# Reading a nanobody interface, edit by edit

The target is a pyridoxamine 5'-phosphate oxidase N-terminal domain-containing protein from unclassified Desulfobacterales, possibly just one domain of it. The site spans several strands, neighbouring loops and both ends of the chain.

Target sequence: MAKLTQDMKDIMEKTRGYSVATCTKGGIPNVVAMHFVKILSDDEIMMAQIFLKKSFENIQQNPTIAIAVWDYDVKPRKGYQFKGIARIETSGKNYDMAVEMVKAEKPDLTPKSAIVVKITDIFSISPGPNAGKNVEEIE

Starting nanobody: QVQLVESGGGLVRTGGSLRLSCAASGSISDSYVIKWYRQAPGLQREWIATILSPGLVSYASSVEGRFTGSRENEETVYLYLNNLEPEDTAVYYCEVIGAEPPPTYWGQGTQVTVSS

This is the structural model for those sequences.
Amino acid sequence: MAKLTQDMKDIMEKTRGYSVATCTKGGIPNVVAMHFVKILSDDEIMMAQIFLKKSFENIQQNPTIAIAVWDYDVKPRKGYQFKGIARIETSGKNYDMAVEMVKAEKPDLTPKSAIVVKITDIFSISPGPNAGKNVEEIE
Amino acid sequence: QVQLVESGGGLVRTGGSLRLSCAASGSISDSYVIKWYRQAPGLQREWIATILSPGLVSYASSVEGRFTGSRENEETVYLYLNNLEPEDTAVYYCEVIGAEPPPTYWGQGTQVTVSS
């Protein structure tokens, strides 16, 4: 079972943004940068949807999502790709957390939804012998 | 709660083939993801495949090119094991991701035994 480690959480807290990939049912890719992301648990991440149009449309037809983060301040540089399945929440605890997170930094903005990602796999994208490997196969 | 049952294991010779099944007690939603694991005696459980959707499967390097995952309907997911080696001897398990409530137990699994 894929779980966020402390190392992954540290990179997520340090990053200035997340690269988020979605695609249509037909596989046409879209990538955006996202700022408002919160760790919910060892296997769930929440993103606040404020301005996303294409990514939001893609998630509705194909819930598969990929999220990449990097830390360039260490050598060798570190990176992870989180793969998962997204659900859209427009009310409830996760949505309220999204509103609170966004309003703390941008008081005039209200997210349209919380995009909650259940992590299915985590890949190392750091350079080196483990590049591209699922973290569950690294020993 | 979705419950999964593994089946299709057995005794085969080196180079043989098997088809494992992961059958659901209910419908497997298109949004669910199925993962395959195996556990040899005295070893930790090892990830071997993730089936995201029909035709979209990732594999551990130890099985890539020999194993093929398939999601053919809403009730059953398959893992085709080809060119089996004695090192593939293990109990094989499946796991569903995205179901609510999530399953809390591994199933009994299905034994694969590869003789030299």
């Amino acid at each position: 079972m894929a779980k966020l480690t402390q190392d992954m959480k540290d990179i997520m807290e340090k990053t200035r943004g997340y690269s988020v990939a979605t695609c249509t049912k037909g596989g046409i890719p879209n990538v955006v940068a996202m700022h408002f992301v919160k760790i919910l648990s060892d296997d769930e991440i929440m993103m606040a949807q404020i301005f996303l149009k294409k990514s939001f449309e893609n998630i509705q037809q194909n819930p598969t999502i990929a999220i990449a983060v990097w830390d360039y301040d260490v050598k060798p540089r570190k990176g992870y790709q989180f793969k998962g399945i997204a659900r859209i929440e427009t009310s409830g605890k996760n949505y309220d957390m999204a509103v609170e997170m966004v309003k703390a930094e941008k008081p005039d903005l209200t997210p349209k939804s919380a995009i909650v990602v259940k992590i299915t796999d985590i890949f190392s994208i750091s350079p080196g012998p483990n590049a591209g490997k699922n973290v569950e196969e690294i020993e | 709660q979705v419950q999964l049952v593994e089946s299709g294991g057995g005794l085969v010779r080196t180079g043989g083939s098997l088809r494992l099944s992961c059958a659901a007690s209910g419908s497997i939603s298109d949004s669910y993801v199925i993962k395959w694991y195996r556990q040899a005696p005295g070893l930790q459980r090892e990830w071997i495949a993730t089936i995201l959707s029909p035709g979209l499967v990732s594999y551990a390097s130890s099985v890539e090119g020999r194993f093929t995952g398939s999601r053919e309907n809403e009730e059953t997911v398959y893992l085709y094991l080809n060119n089996l080696e004695p090192e593939d001897t293990a109990v094989y398990y499946c796991e569903v991701i995205g179901a609510e409530p999530p399953p809390t137990y591994w199933g009994q699994g299905t034994q694969v035994t590869v003789s030299s």

Residues are numbered sequentially along each chain, not by an antibody scheme. Every structure and outcome here is computed rather than measured in an assay. Each variant is made from the running best and compared with it.

## 1. V33→L

Problem: What does V33→L do in the binder's CDR1?

Solution: Predicted binding is greatly reduced. V33 rests against target T120, but with leucine no reliable complex emerges. The longer side chain may not fit against this strand. The starting design remains the running best.

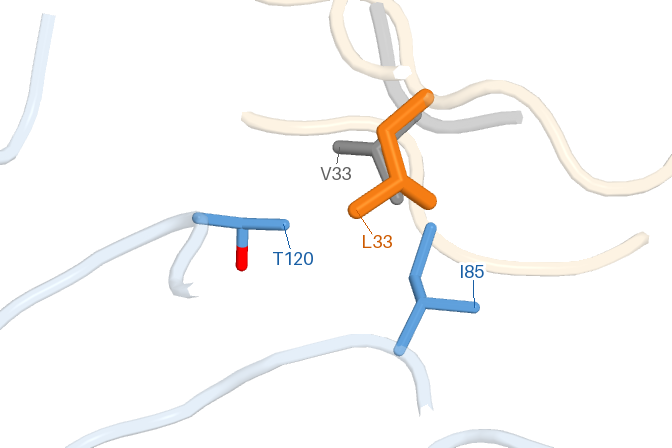
V33→L beside target I85 and T120, with the old side chain gray, the new one orange and target residues blue. Dashes in these pictures mark polar contacts in a single prediction; only those that persist from model to model count as bonds in the text.

## 2. T104→R

Problem: How does T104→R in CDR3 fare?

Solution: This variant is predicted to bind more tightly and becomes the running best. Threonine has no lasting contact, whereas arginine lies against target M1, forms a salt bridge with D43 and hydrogen-bonds to the I119 backbone. Its reach and positive charge probably suit this acidic spot. Binder A99 also gains contacts with target I85 and R87, and binder A60 with target E137.

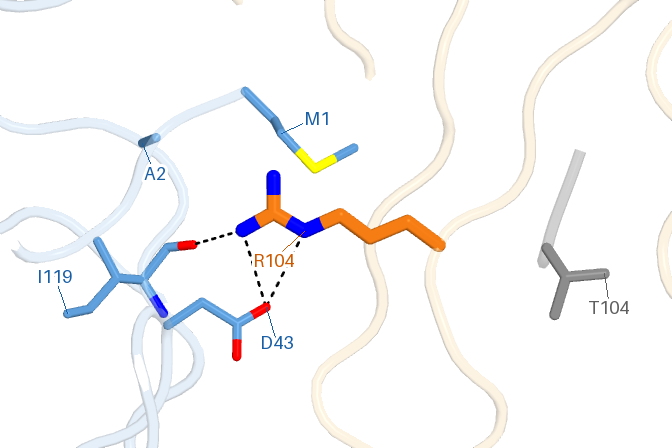
T104→R near target M1, A2, D43 and I119, with the old binder overlaid on the new pose.

## 3. I34→K, P54→F, A99→S, P103→G

Problem: What follows from I34→K in CDR1, P54→F in CDR2, and A99→S and P103→G in CDR3?

Solution: Predicted binding is improved, and all four edits carry forward. Like alanine, S99 sits against target I85, and it now hydrogen-bonds to the I85 backbone and to R87, as a small polar residue can. Binder P102 settles against target R87, while A60 leaves target E137. G103 only grazes target K118, and binder positions 34 and 54 have no steady contact before or after. No single edit can take the credit.

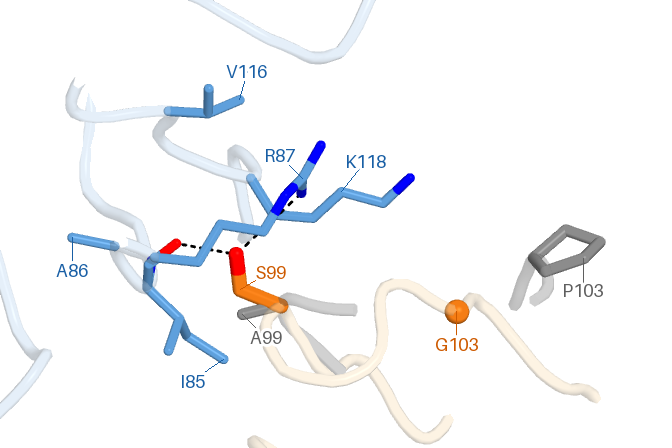
A99→S and P103→G near target I85, R87 and K118.

## 4. S31→D, V33→Y, S99→Y, E100→D

Problem: What if S31→D and V33→Y in CDR1 accompany S99→Y and E100→D in CDR3?

Solution: The result is a far poorer predicted binder, so it is discarded. Beforehand, S31 touches target P63, V33 meets I85 and T120, S99 bonds to I85 and R87, and E100 brushes R87. Afterwards, the binder has no dependable placement. Two bulky rings may crowd the strands, though the edits cannot be separated here.

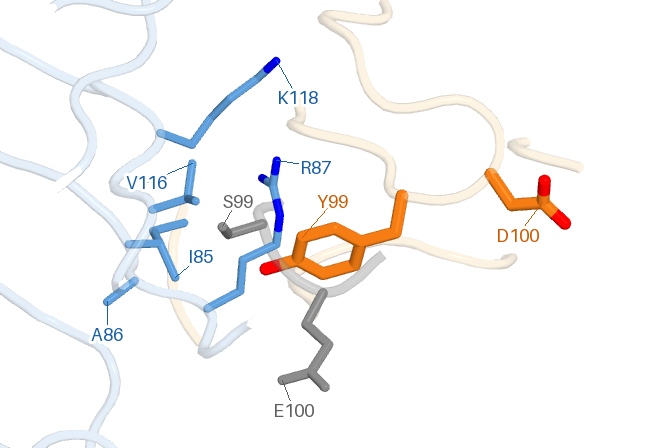
S99→Y and E100→D overlaid on the earlier pose, near target I85, R87 and K118.

## 5. I97→T

Problem: How does the complex respond to I97→T in CDR3?

Solution: The edit is predicted to destabilize it severely and is dropped. I97 lies against target T120, and with threonine the docking becomes uncertain. Both side chains are β-branched, which suggests that isoleucine's larger nonpolar surface matters.

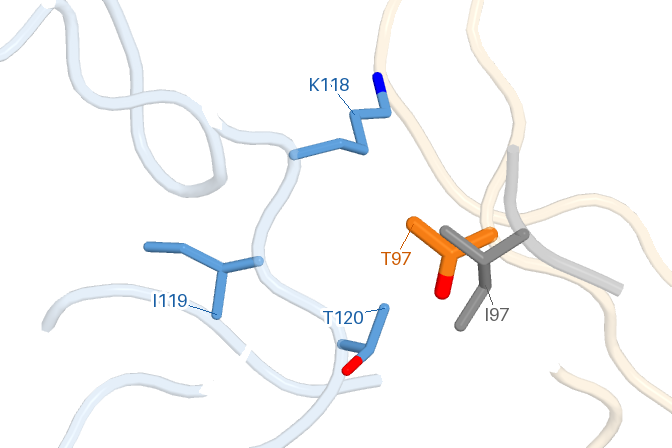
I97→T overlaid on the earlier pose, near target K118, I119 and T120.

## 6. S99→Y

Problem: What does S99→Y do alone?

Solution: The variant is predicted to bind much more weakly, and serine stays. Tyrosine touches target P63, I85 and R87, and binder Y32 gains contact with target P63 and I85, but serine's hydrogen bonds vanish. The ring may keep CDR3 from sitting close to the strand, a cost that extra contact does not repay.

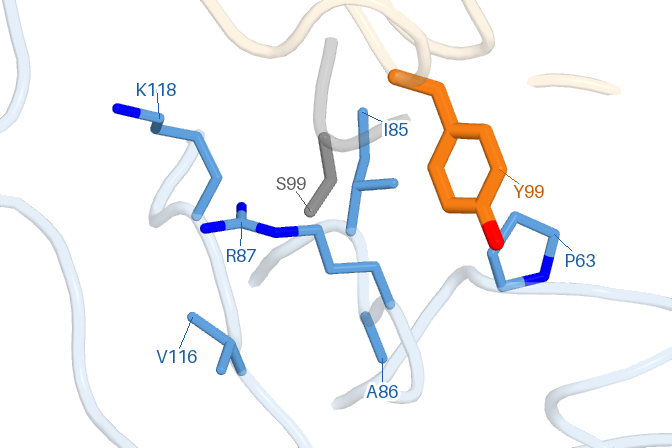
S99→Y near target P63, I85 and R87.

## 7. I97→V, G103→D, R104→W

Problem: Where do the CDR3 edits I97→V, G103→D and R104→W lead?

Solution: Predicted binding is sharply reduced, and none is kept. V97 retains contact with target T120 and adds K118. D103 turns a glancing touch of target K118 into a salt bridge, but approaches the like-charged D43. W104 keeps target M1 while losing arginine's bonds to D43 and I119. Binder S99 also loses its hydrogen bonds, and P102 its contact with target R87. Replacing positive charge with negative near D43 plausibly contributes.

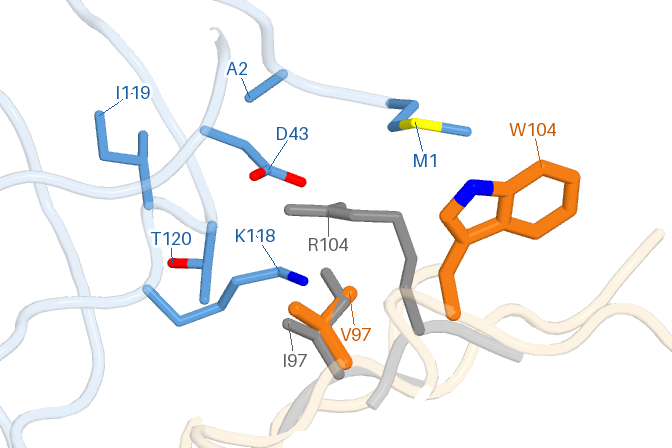
R104→W and I97→V near target M1, D43, K118, I119 and T120.

## 8. S99→P

Problem: What is the effect of S99→P in CDR3?

Solution: This is a poorer predicted binder, so the running best stands. Proline still rests on target I85, now joined by binder I97, but the hydrogen bonds to target I85 and R87 disappear. Although compact, proline lacks both a hydroxyl and a backbone NH, and it may constrain the loop.

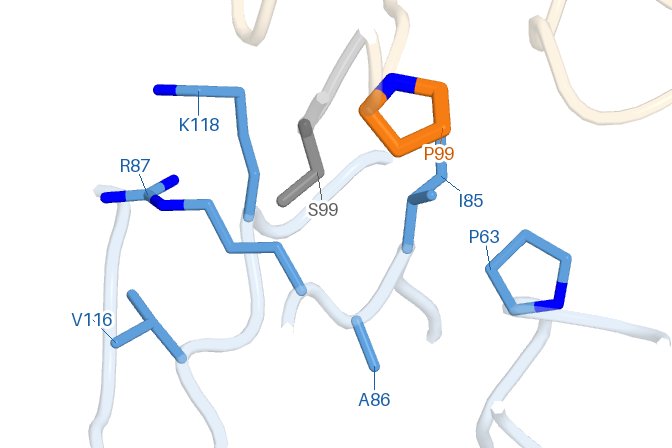
S99→P near target P63, I85 and R87.

## 9. V33→G

Problem: What happens with V33→G in CDR1?

Solution: Predicted binding is much reduced, and valine stays. Glycine has no side chain to cover target I85 and T120, and no convincing complex forms. Since leucine also fares badly, this position seems to need valine's particular size and shape.

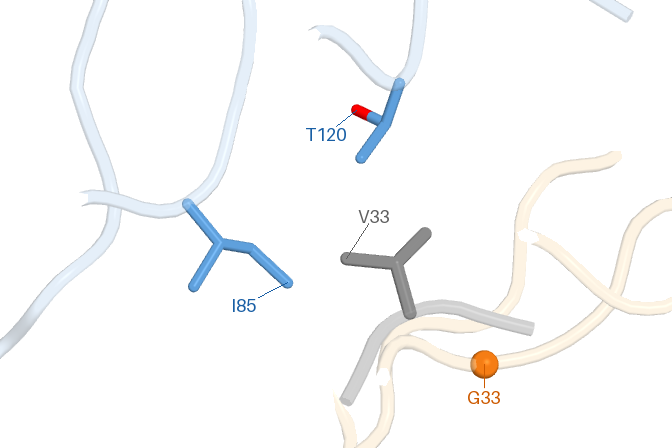
V33→G beside target I85 and T120.

## 10. S99→M

Problem: How does S99→M in CDR3 compare?

Solution: It is predicted to bind far more weakly and is set aside. Methionine keeps contact with target I85 but loses the hydrogen bonds to I85 and R87. Alongside tyrosine and proline, it suggests that this position favors a small residue that leaves the backbone free to bond.

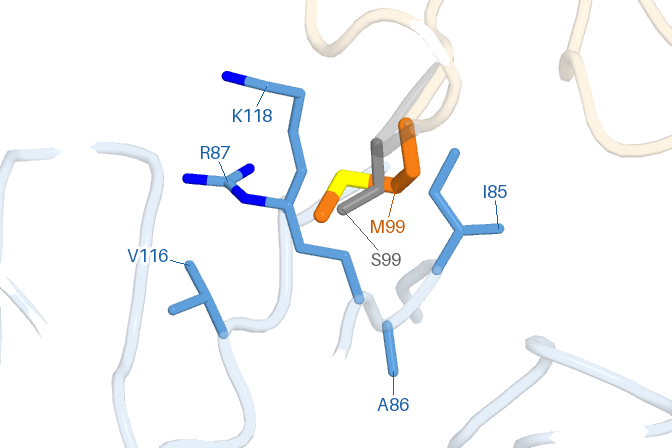
S99→M near target I85, R87 and K118.

## 11. Y32→L, E95→I, I97→H, P102→D

Problem: What comes of Y32→L in CDR1 with E95→I, I97→H and P102→D in CDR3?

Solution: Together they are predicted to destabilize the complex greatly, and none carries forward. In the running best, Y32 and E95 skim target I85 and M1 respectively, I97 meets T120, and P102 meets R87. The variant finds no trustworthy docking arrangement. Losing I97 is a reasonable suspect, given the threonine result, but is not isolated here.

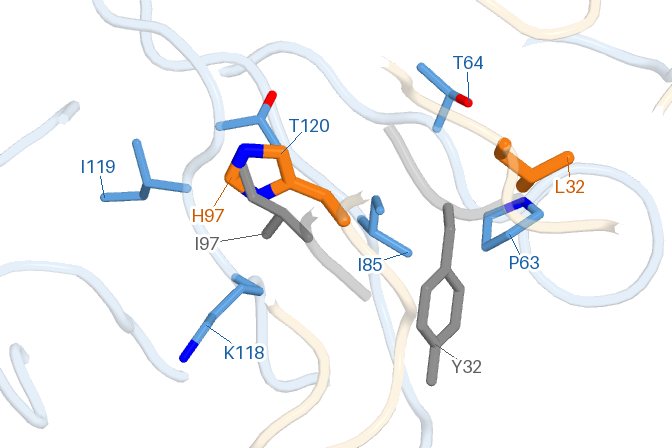
I97→H and Y32→L near target P63, I85, K118 and T120.

## 12. S58→D

Problem: What does S58→D in CDR2 bring?

Solution: It gives a better predicted binder, the new running best. Serine has no steady contact, aspartate merely brushes target F123, and binder Y37 loses its hydrogen bond to the target's M1 backbone. These contacts do not explain the gain.

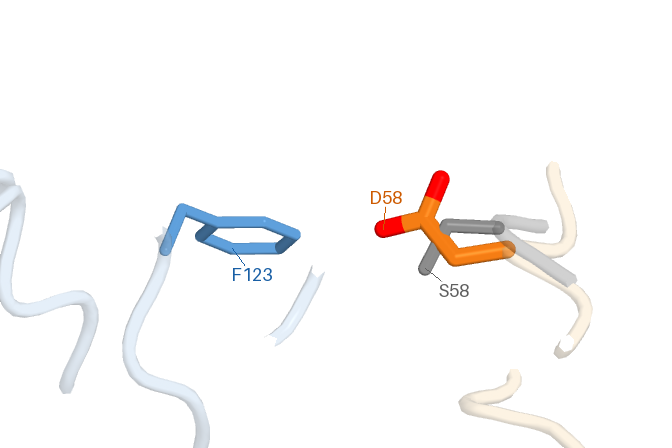
S58→D beside target F123.

## 13. Y32→K, E95→R, S99→R

Problem: How do Y32→K in CDR1 and E95→R and S99→R in CDR3 fare?

Solution: Predicted binding is heavily reduced, so the variant is dropped. Y32 and E95 lose their light contacts, S99 loses its hold on target I85 and R87, and no replacement engages the target steadily. The binder shifts: V33 leaves target I85 and T120, L52 reaches target I85, and W47 trades target E136 for F123. Added positive charge near target R87 and K118 may be repelled, and arginine may be too large at position 99.

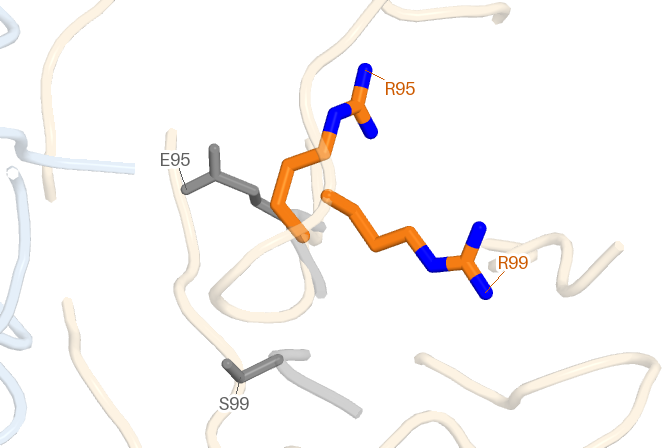
S99→R and E95→R, with the old binder overlaid on the new pose and no target residue close enough to draw.

## 14. K35→Y, T50→D, G98→M

Problem: What about K35→Y in CDR1, T50→D in CDR2 and G98→M in CDR3?

Solution: This variant is a much poorer predicted binder and is not kept. K35 ordinarily forms salt bridges with target D121 and E136 and bonds to the T120 backbone. T50 hydrogen-bonds to target D121, while G98 skims I85 and K118. After the edits, no credible complex remains. Removing a positive charge and adding a negative one beside D121 probably hurts, although methionine's bulk could too.

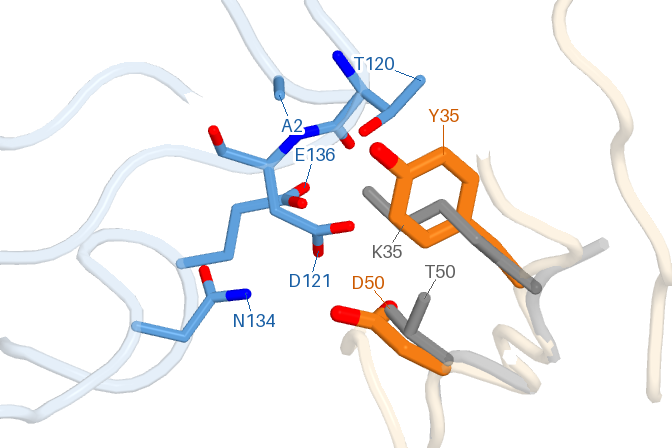
K35→Y and T50→D overlaid on the earlier pose, near target T120, D121 and E136.

## 15. L52→Y, S53→V, P102→D

Problem: What results from L52→Y and S53→V in CDR2 with P102→D in CDR3?

Solution: The combination is predicted to stabilize the complex and becomes the running best. Neither CDR2 position has a steady contact beforehand; now Y52 lies against target K83 and D121, and V53 against P63. D102 grazes target K118, whereas proline rested on R87.

Elsewhere, binder F54 reaches target N62, G98 bonds through its backbone to target K118, and Y37 regains its bond to target M1. S99 gives up two hydrogen bonds but keeps its backbone bond to target R87. Broader CDR2 packing may explain the gain, though no edit is tested alone.

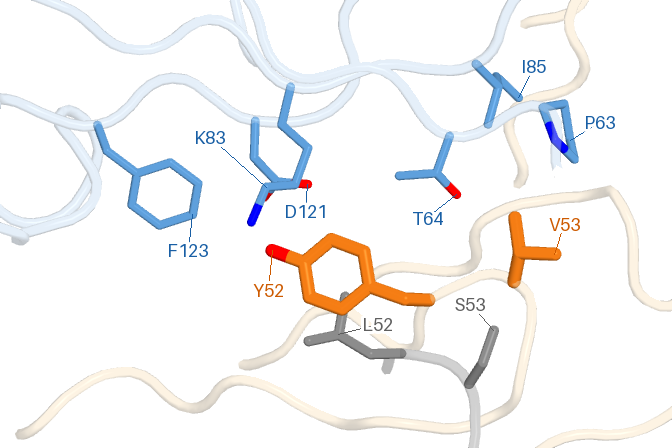
L52→Y and S53→V near target P63, K83 and D121.

## What this target wants

The overall best is variant 15, predicted to bind far more tightly than the start. It carries I34→K, L52→Y, S53→V, P54→F, S58→D, A99→S, P102→D, P103→G and T104→R.

Final nanobody: QVQLVESGGGLVRTGGSLRLSCAASGSISDSYVKKWYRQAPGLQREWIATIYVFGLVDYASSVEGRFTGSRENEETVYLYLNNLEPEDTAVYYCEVIGSEPDGRYWGQGTQVTVSS

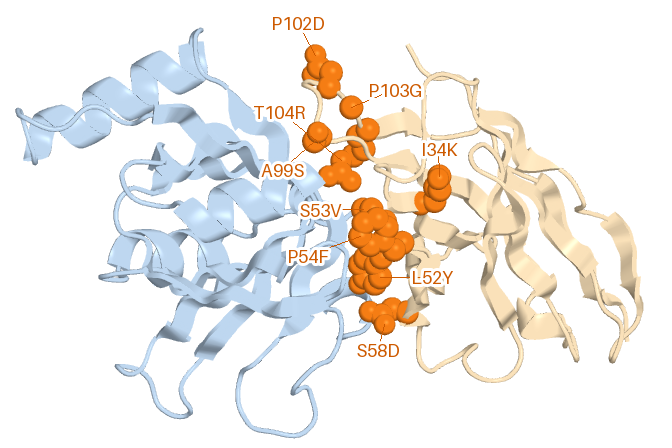
The final complex, with the target pale blue, the binder pale orange and side chains that differ from the start as orange spheres.

The predictions favor closely fitted nonpolar residues over the target's strands: binder V33 on I85 and T120, and binder I97 on K118 and T120. They favor a small residue such as serine at binder position 99, with its backbone bonded to target R87.

The target's acidic residues appear to want positive or hydrogen-bonding partners. Binder R104 serves target D43, while K35 and T50 serve target D121, though these two are only tested in a group. Binder Y37, W47 and S61, never edited, cover target E136 and E137. At the edge, the best design places aromatic or nonpolar side chains at binder positions 52 to 54.

The predictions argue against resizing binder V33, making I97 polar, or putting bulk or proline at position 99. Less directly, they also discourage negative charge beside target D43 or D121.